# Designing an antibody against antibiotic biosynthesis monooxygenase

The target is antibiotic biosynthesis monooxygenase from Acetobacteraceae.

Target sequence: MSERTAFVVIAEFVARPERMGDFLVECRADAASSVGLEPGCRSFDAVVPDDAPDHVVLYEVYDSAAAFAAHKATAHYARFAQAVAEMTVGTPVVRSCTRVG

Starting antibody Fv, numbered sequentially along each chain: VH: QVQLQQPGADLVRPGVSVKLSCKASGYTFTDHAINWVKQRPGQGLEWIGMIEPGDGSTRLSQKFKDKATLTVDKSSSTAYMQLSSPTSEDSAVYYCARTIEGSGIIAYWGQGTLVTVSA VL: DIVLTQSPASLTVSLGQRATISCRASKSLTVLEFNFLEWYQQKPGQPPKLLIYRASNLESGIPARFSGSGSRTDFTLTINPVEADDVATYYCQQTYITPYTFGGGTKLEIK

The predicted pose of the binder on its target:
Amino acid sequence: MSERTAFVVIAEFVARPERMGDFLVECRADAASSVGLEPGCRSFDAVVPDDAPDHVVLYEVYDSAAAFAAHKATAHYARFAQAVAEMTVGTPVVRSCTRVG
Amino acid sequence: QVQLQQPGADLVRPGVSVKLSCKASGYTFTDHAINWVKQRPGQGLEWIGMIEPGDGSTRLSQKFKDKATLTVDKSSSTAYMQLSSPTSEDSAVYYCARTIEGSGIIAYWGQGTLVTVSA
Amino acid sequence: DIVLTQSPASLTVSLGQRATISCRASKSLTVLEFNFLEWYQQKPGQPPKLLIYRASNLESGIPARFSGSGSRTDFTLTINPVEADDVATYYCQQTYITPYTFGGGTKLEIK
């Protein structure tokens, strides 16, 4: 397994009315903790589609599937999962992806 | 060690508001939410609401929206719940309880205050 | 509000047997593979005591004969083997979204 092979996760959430600001705080906290505390997290970006201002898309890059499994075992991931339960609607769409460019 | 200290009992006249206290110790008060739970004699548990001591924000069950008011005094590490216009339906044990790690998981409970609203 | 339906309302078992308590939620409590469901034990005159958090995680200091399982809407607390100290009322609570509602409780007795 190449250390340069990226394991990419794309996750999309829809924030509840009046909770978008709180949810962005939680997304930024998860991003900062992931990059700062997880040696296997290469990058973690949170973006808001211009045409869907209540959506947040996370683009996450890990060294491997094992690094993503380690991410899911962290306390900051557990905190983020609680924020998703409280602050979003519907089922989040989470996809593991192959990076092609 | 985490402790939530509540008075054991409070006798209340109908219609006279009462303020229940919950004094926290053994942790940084502003780091964890305080929940309030009602239990009538011989009945189940009923979640009233929660307060974030850091900024004072609250969440209340709709049933208690006009009945309960949650506040904190950060300088004394004390959470309060005020019951407005008590009736016999408000006679119950009231627990305060603390979550863990910025979650909804309630792990630390006070001993409860038995509120009796006299006829 | 999320409704939690516990069954049975009361349960009588012999010492050393298995007790199984069910909690069904009116909507899924699963987000990002976390199950936002807790189990509590309450003895008369005492506050509730946390047994299981996030459906399946044993709280520190709780005997291993307590276990939790389930996901989405269907959750189970298992006590195996049942001991005399387990005579209590058991509650599930969802912590998915406020109000953090409780189940109606299950009273466990020993014959």
């Amino acid at each position: 397994m190449s250390e340069r092979t990226a394991f990419v996760v794309i996750a999309e959430f829809v924030a509840r009315p009046e909770r978008m600001g709180d949810f962005l705080v939680e997304c930024r906290a998860d991003a900062a903790s992931s990059v700062g505390l997880e040696p296997g997290c290469r990058s973690f970006d949170a973006v808001v589609p211009d045409d869907a201002p209540d959506h947040v898309v996370l683009y996450e890059v890990y060294d491997s599937a094992a690094a993503f499994a380690a991410h899911k075992a962290t306390a900051h991931y557990a905190r983020f999962a609680q924020a998703v339960a409280e602050m979003t609607v519907g089922t989040p769409v989470v996809r593991s992806c192959t990076r092609v460019g | 060690q985490v402790q939530l200290q509540q008075p054991g009992a409070d006798l209340v006249r109908p219609g006279v508001s009462v303020k229940l206290s919950c004094k926290a110790s053994g942790y940084t008060f502003t780091d964890h939410a305080i929940n309030w739970v009602k239990q009538r004699p011989g009945q189940g548990l009923e979640w009233i609401g929660m307060i974030e001591p850091g900024d004072g924000s609250t969440r209340l069950s709709q049933k208690f929206k006009d009945k309960a008011t949650l506040t904190v005094d950060k300088s004394s590490s004390t959470a309060y719940m005020q019951l407005s216009s008590p009736t016999s339906e408000d006679s119950a044990v009231y627990y305060c309880a603390r979550t863990i790690e910025g979650s909804g998981i309630i792990a630390y409970w006070g001993q409860g205050t038995l509120v009796t609203v006299s006829a | 509000d999320i409704v939690l339906t516990q069954s049975p309302a009361s349960l009588t078992v012999s010492l050393g047997q298995r007790a199984t308590i069910s909690c069904r939620a009116s909507k899924s409590l699963t987000v990002l593979e976390f199950n936002f469901l807790e189990w509590y034990q309450q003895k008369p005159g005492q506050p509730p005591k946390l047994l299981i958090y996030r459906a399946s995680n044993l709280e520190s200091g709780i005997p291993a004969r307590f276990s939790g399982s389930g996901s989405r809407t269907d959750f189970t607390l298992t006590i195996n083997p049942v001991e005399a100290d387990d005579v209590a009322t058991y509650y599930c609570q969802q912590t998915y979204i406020t109000p953090y509602t409780f189940g109606g409780g299950t009273k466990l007795e020993i014959k």

All structures and binding changes described here are computed predictions, not measurements.

## Step 1: Heavy-chain Arg59Glu

The starting design was the first template, the design that each variant was built on and compared with. Arg59Glu reversed a charge in CDR-H2 that lay near the target's positive Arg19. The result was a large predicted loss, with no reliable pose. Relieving repulsion was evidently not enough, and the original contact does not explain why.

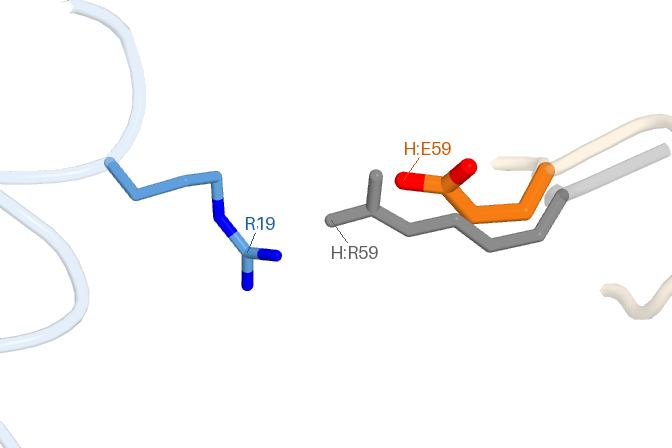
Heavy-chain Arg59Glu beside target Arg19, with the old side chain gray, the new one orange and target residues blue. These views use one predicted model apiece and draw its polar contacts as dashes; the description keeps to bonds found in a majority of the models.

## Step 2: Light-chain Tyr100Met

Tyr100Met replaced a CDR-L3 residue that hydrogen-bonded to target Glu86. Predicted binding was greatly reduced, and the complex could not be placed with confidence. Methionine lacks both the hydroxyl and the ring, and either may have mattered.

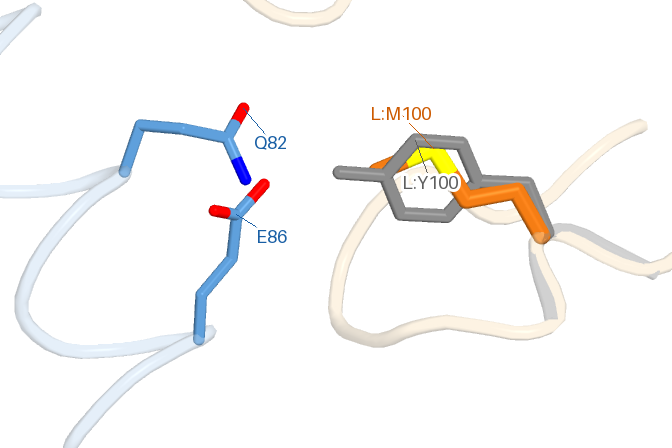
Light-chain Tyr100Met, overlaid on the template's pose, with target Gln82 and Glu86.

## Step 3: Heavy-chain Gly102Gln

Gly102Gln added a side chain in CDR-H3, where glycine only grazed target Gln82. Predicted binding was essentially unchanged, so the template stayed. The glutamine hydrogen-bonded to target Arg79, but such a bond may barely repay the cost of displacing water and fixing a flexible side chain.

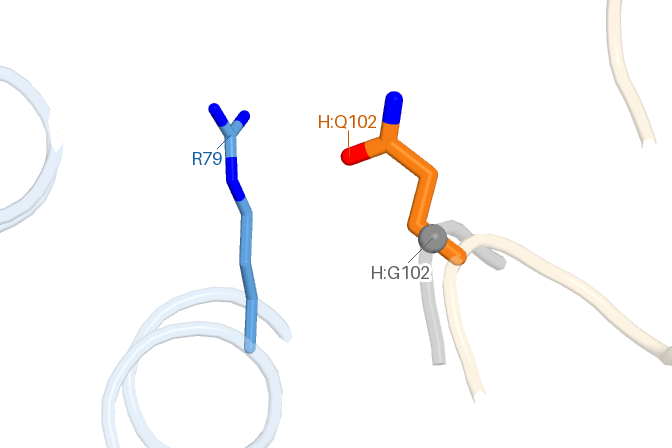
Heavy-chain Gly102Gln with target Arg79.

## Step 4: Light-chain Tyr96Phe

Tyr96Phe removed the hydroxyl from a CDR-L3 ring resting on target Ala85. The modelled interaction got stronger, and this variant became the template. Phe96 kept that packing and added a backbone hydrogen bond to target Gln82, while light-chain Val31 reached target Pro92. A wholly nonpolar ring may settle better against alanine's methyl group.

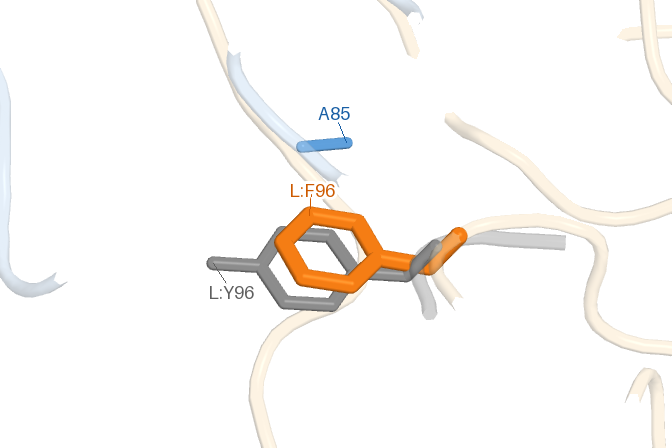
Light-chain Tyr96Phe with target Ala85.

## Step 5: Light-chain Leu32Asp, Glu33Tyr and Phe96Tyr

In CDR-L1, Leu32 packed against target Phe13, Tyr77, Phe80, Ala81, Val84 and Pro92, and Glu33 formed a salt bridge with target Lys72. They became aspartate and tyrosine, while Phe96, on target Ala85, reverted to tyrosine. The predicted effect was strongly negative, leaving no dependable pose. Putting a charge in a hydrophobic pocket is a likely cause, though the other two changes may share the blame.

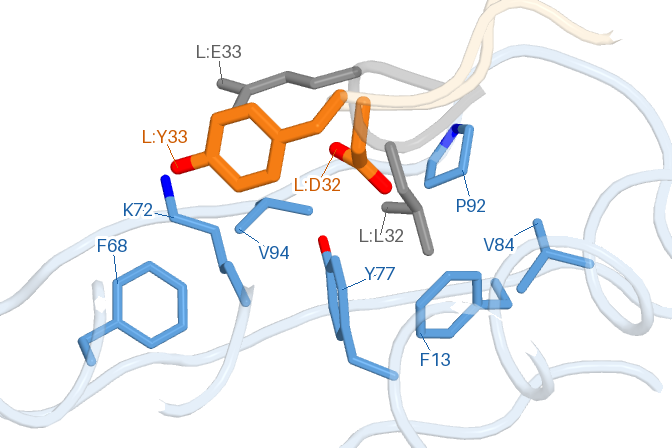
Light-chain Leu32Asp and Glu33Tyr, overlaid on the template's pose, with target residues including Phe13, Lys72 and Tyr77.

## Step 6: Heavy-chain Ile100Gly with light-chain Val31Ile and Phe34Leu

Heavy-chain Ile100, which had no consistent target contact, became glycine. In CDR-L1, Val31 (on target Val84, Ala85 and Pro92) became isoleucine, and Phe34 (on target Tyr77, Ala78 and Ala81) became leucine. Together they gave a predicted gain, and all three were carried forward.

Ile31 now packed on target Ala81, Val84 and Pro92, Leu34 kept Tyr77 and Ala78, and Gly100 made no steady contact. Heavy-chain Arg59 gained a salt bridge to target Glu86 as light-chain Tyr100 lost its bond there. Light-chain Leu32 and Phe36 let go of target Val84 and Ala85, respectively. The hydrophobic side chains may have fitted together better, but no single change can be credited.

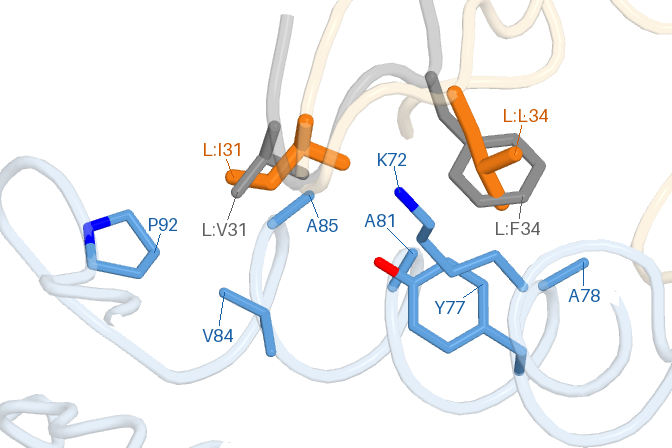
Light-chain Val31Ile and Phe34Leu with target residues including Tyr77, Ala78, Ala81, Val84 and Pro92.

## Step 7: Light-chain Leu32Arg

Leu32Arg changed the residue lying against target Phe13, Tyr77, Phe80, Ala81 and Pro92, with a backbone hydrogen bond to Tyr77. The modelled interaction became far weaker, and its geometry uncertain. A long, charged side chain probably suits this nonpolar pocket poorly.

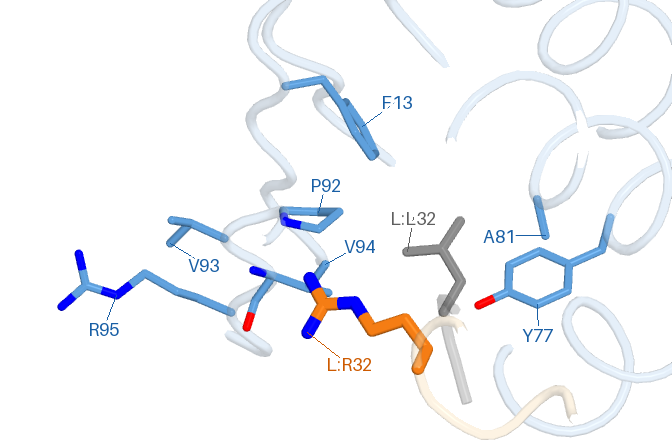
Light-chain Leu32Arg, overlaid on the template's pose, with target residues including Phe13, Tyr77 and Pro92.

## Step 8: Light-chain Phe36Glu

Phe36Glu replaced a CDR-L1 ring that covered Ala78, Ala81 and Gln82 on a target helix. A large predicted loss followed, without a trustworthy pose. The two alanines offer a nonpolar surface and nothing to compensate a carboxylate, which probably explains the result.

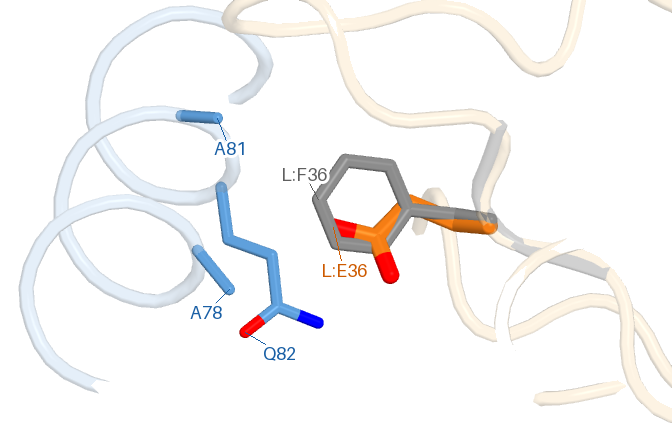
Light-chain Phe36Glu, overlaid on the template's pose, with target Ala78, Ala81 and Gln82.

## Step 9: Heavy-chain Gly102Gln with light-chain Leu32Asn and Leu34Val

Gly102, now brushing target Ala75, became glutamine. Leu32 in the pocket became asparagine, and Leu34, on target Tyr77 and Ala78, became valine. Predicted binding was sharply reduced, and no clear pose emerged. Gly102Gln had been neutral on an earlier template, so suspicion falls on the polar amide at position 32 and the shorter side chain at 34.

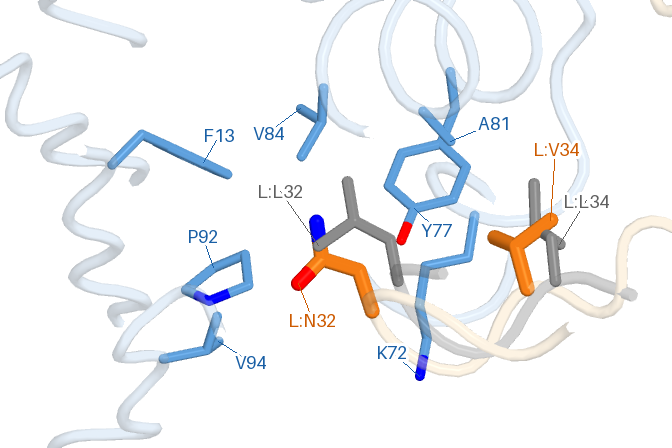
Light-chain Leu32Asn and Leu34Val with target residues including Phe13, Tyr77 and Ala81.

## Step 10: Light-chain Glu33Tyr, Leu34Thr and Phe36Asp

These changes replaced the partner of target Lys72 (Glu33) and two residues lying along target Tyr77 to Gln82 (Leu34 and Phe36). The predicted effect was heavily negative, and the binding mode was unresolved. Aspartate at position 36 resembles the glutamate of step 8 and might account for this alone, so little can be concluded about the other two.

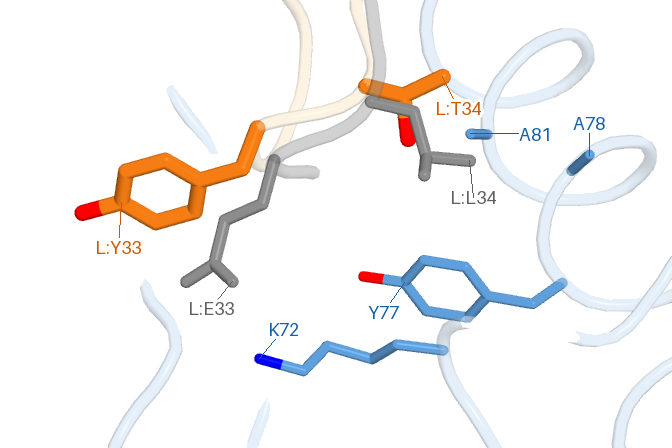
Light-chain Leu34Thr and Glu33Tyr, overlaid on the template's pose, with target Lys72, Tyr77, Ala78 and Ala81.

## Step 11: Light-chain Leu32Ile, Leu34Ile and Arg54Lys

Leu32 in the pocket and Leu34 on target Tyr77 and Ala78 both became isoleucine. Arg54 in CDR-L2, which skimmed target Ala78, became lysine. The modelled interaction got much weaker. Ile32 kept most pocket contacts but lost target Phe13, Ile34 traded target Ala78 for Ala81, and Lys54 stayed marginal. Isoleucine branches closer to the backbone than leucine, so shape may be responsible, though the changes were not separated here.

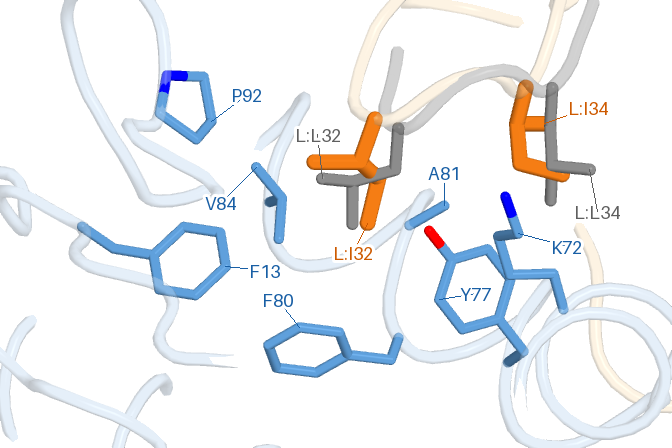
Light-chain Leu32Ile and Leu34Ile with target residues including Phe13, Tyr77, Phe80 and Ala81.

## Step 12: Light-chain Arg54Ile

Arg54Ile put a nonpolar side chain where arginine had only slight contact with target Ala78. Predicted binding was improved, giving a new template. Ile54 itself still hardly met Ala78. Elsewhere, heavy-chain Gly104 regained a backbone hydrogen bond to target Gln82 seen in the starting design, and light-chain Thr98 formed backbone and side-chain hydrogen bonds to target Glu86. The benefit therefore seems indirect, perhaps through a small shift in how the antibody sat.

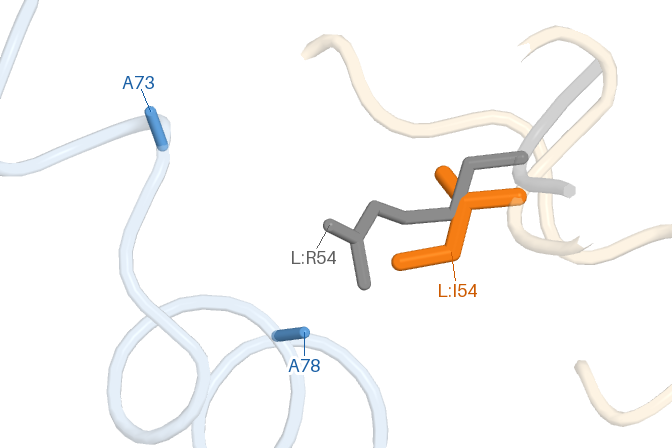
Light-chain Arg54Ile with target Ala73 and Ala78.

## Step 13: Light-chain Leu32Ile

Leu32Ile was now made alone, in the pocket formed by target Phe13, Tyr77, Phe80, Ala81 and Pro92. It produced a large predicted loss. Isoleucine again missed Phe13, and light-chain Ile97 and Thr98 lost their contacts with target Glu86. The two isomers are similarly hydrophobic, which suggests that the pocket selects for leucine's shape and that a misfit disturbs CDR-L3 too.

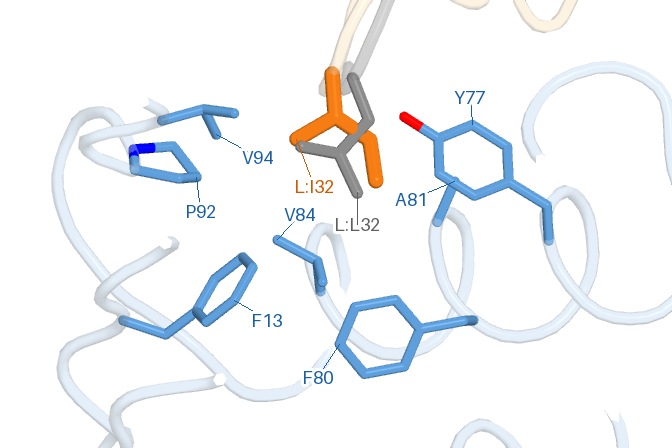
Light-chain Leu32Ile with target residues including Phe13, Tyr77, Phe80 and Pro92.

## Step 14: Light-chain Phe36Tyr

Phe36Tyr added a hydroxyl to the ring on target Ala78, Ala81 and Gln82. The predicted effect was negative. Tyr36 hydrogen-bonded to the backbone of Ala78 and Gln82 but no longer packed on Ala78, while light-chain Leu32 recovered target Val84. Helical backbone groups usually have partners already, so the new bonds may not have repaid burying the hydroxyl.

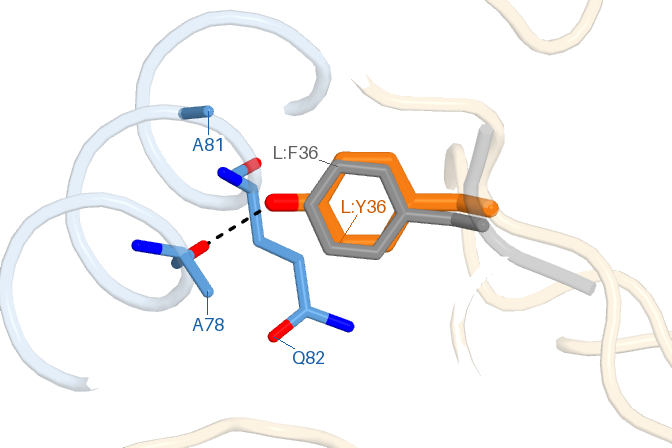
Light-chain Phe36Tyr with target Ala78, Ala81 and Gln82.

## Step 15: Heavy-chain Gly104Ser with light-chain Ile31Val and Phe36Trp

Gly104, backbone-bonded to target Gln82, became serine. Ile31, on target Ala81, Val84 and Pro92, returned to valine, and Phe36 on the helix became tryptophan. Predicted binding was severely reduced, with no convincing pose. Valine had been accommodated in earlier templates, so crowding by tryptophan or serine seems the likelier cause.

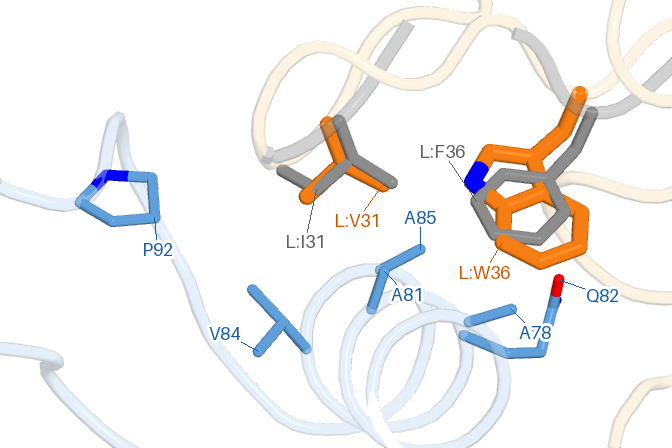
Light-chain Ile31Val and Phe36Trp with target residues including Ala78, Ala81, Gln82 and Val84.

## Step 16: Heavy-chain Ile105Val

Ile105Val shortened a CDR-H3 residue in glancing contact with target Gln82. The modelled interaction stayed about the same, and the template was kept. Valine made no consistent contact, suggesting that the original one contributed little.

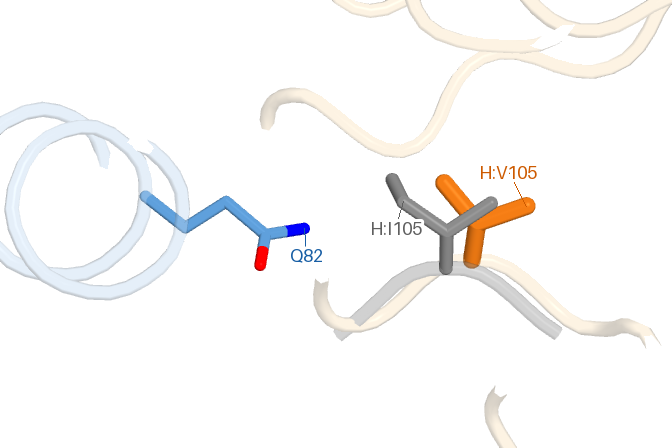
Heavy-chain Ile105Val with target Gln82.

## Step 17: Heavy-chain Gly102Asp with light-chain Leu32Tyr and Phe36Leu

Gly102, lightly touching target Ala75, His76 and Arg79, became aspartate. Leu32 in the pocket became tyrosine, and Phe36 on the helix became leucine. The combination brought a large predicted loss and no credible pose. Two central packing residues changed at once, so the effect of the aspartate cannot be read.

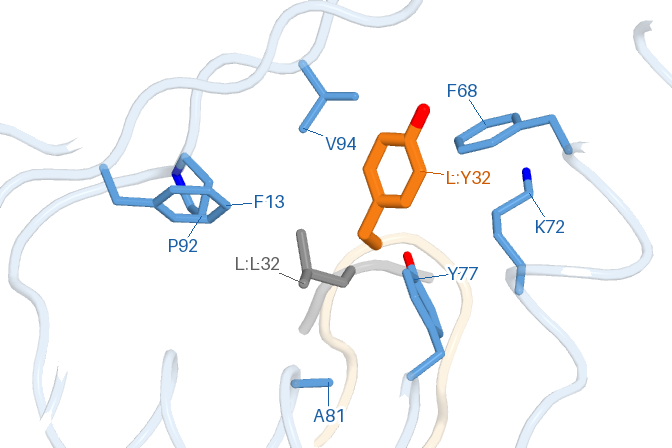
Light-chain Leu32Tyr, overlaid on the template's pose, with target residues including Phe13, Tyr77 and Pro92.

## Step 18: Light-chain Leu32Tyr

Leu32Tyr alone replaced the leucine enclosed by target Phe13, Tyr77, Phe80, Ala81 and Pro92. The modelled interaction got far weaker, and the pose was again uncertain. This change could thus account for step 17 by itself. Tyrosine is probably too bulky, or too polar at its tip, for the pocket.

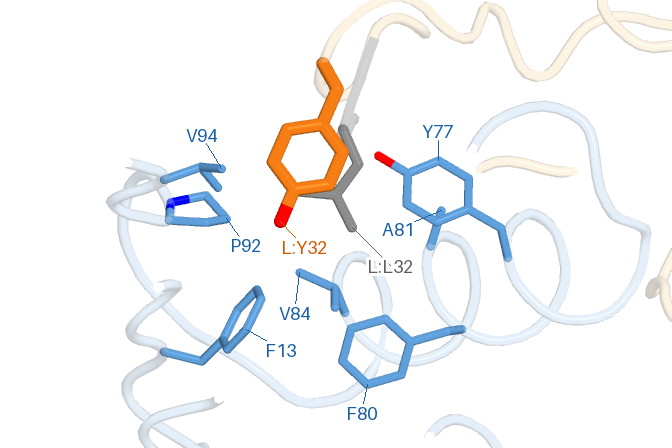
Light-chain Leu32Tyr, overlaid on the template's pose, with target residues including Phe13, Tyr77, Phe80 and Pro92.

## The resulting design

The best design was the template from step 12, carrying heavy-chain Ile100Gly and light-chain Val31Ile, Phe34Leu, Arg54Ile and Tyr96Phe. Its interface was modelled with confidence, and its predicted binding was greatly improved over the start.

Final sequence: VH: QVQLQQPGADLVRPGVSVKLSCKASGYTFTDHAINWVKQRPGQGLEWIGMIEPGDGSTRLSQKFKDKATLTVDKSSSTAYMQLSSPTSEDSAVYYCARTGEGSGIIAYWGQGTLVTVSA VL: DIVLTQSPASLTVSLGQRATISCRASKSLTILELNFLEWYQQKPGQPPKLLIYIASNLESGIPARFSGSGSRTDFTLTINPVEADDVATYYCQQTFITPYTFGGGTKLEIK

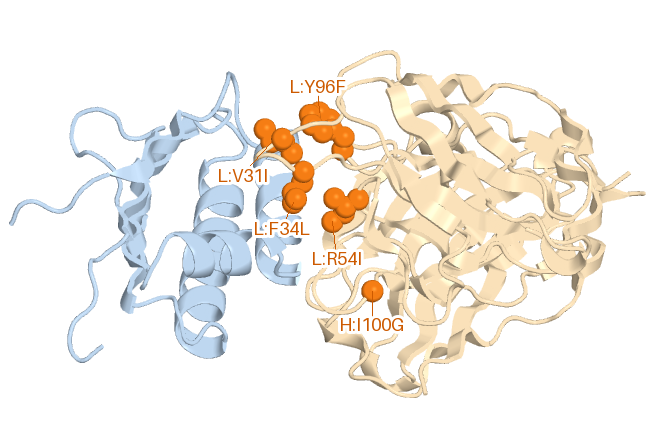
The whole final complex, with the target pale blue, the antibody pale orange and side chains that differ from the start as orange spheres.

## What this target wants from a binder

The predictions favor closely fitted nonpolar side chains on the target helix from Tyr77 to Ala85 and in the adjoining pocket, supplied mainly by the light chain. Leucine at light-chain position 32 was the clearest preference: it reached target Phe13, and arginine, tyrosine and even isoleucine each caused a large predicted loss alone. Light-chain position 36 favored phenylalanine over glutamate or tyrosine, and position 96 favored it over tyrosine. Light-chain Ile31 and Leu34 completed the patch, although their benefit was seen only in combination with heavy-chain Ile100Gly. At the edge, light-chain position 54 favored isoleucine over arginine.

Polar contacts surrounded this core. Light-chain Glu33 paired with target Lys72, though it was never changed alone. Heavy-chain Gly104 and light-chain Thr95 made backbone hydrogen bonds to target Gln82, and light-chain Ile97 and Thr98 held target Glu86. The predictions also favor keeping heavy-chain Arg59, despite its nearness to target Arg19, and light-chain Tyr100, although its bond to Glu86 did not persist. Heavy-chain positions 102 and 105 were indifferent to the single changes tried.

The predictions argue against putting charges or hydroxyls on the nonpolar patch, altering the shape of the pocket residue, or giving up packing for an extra hydrogen bond.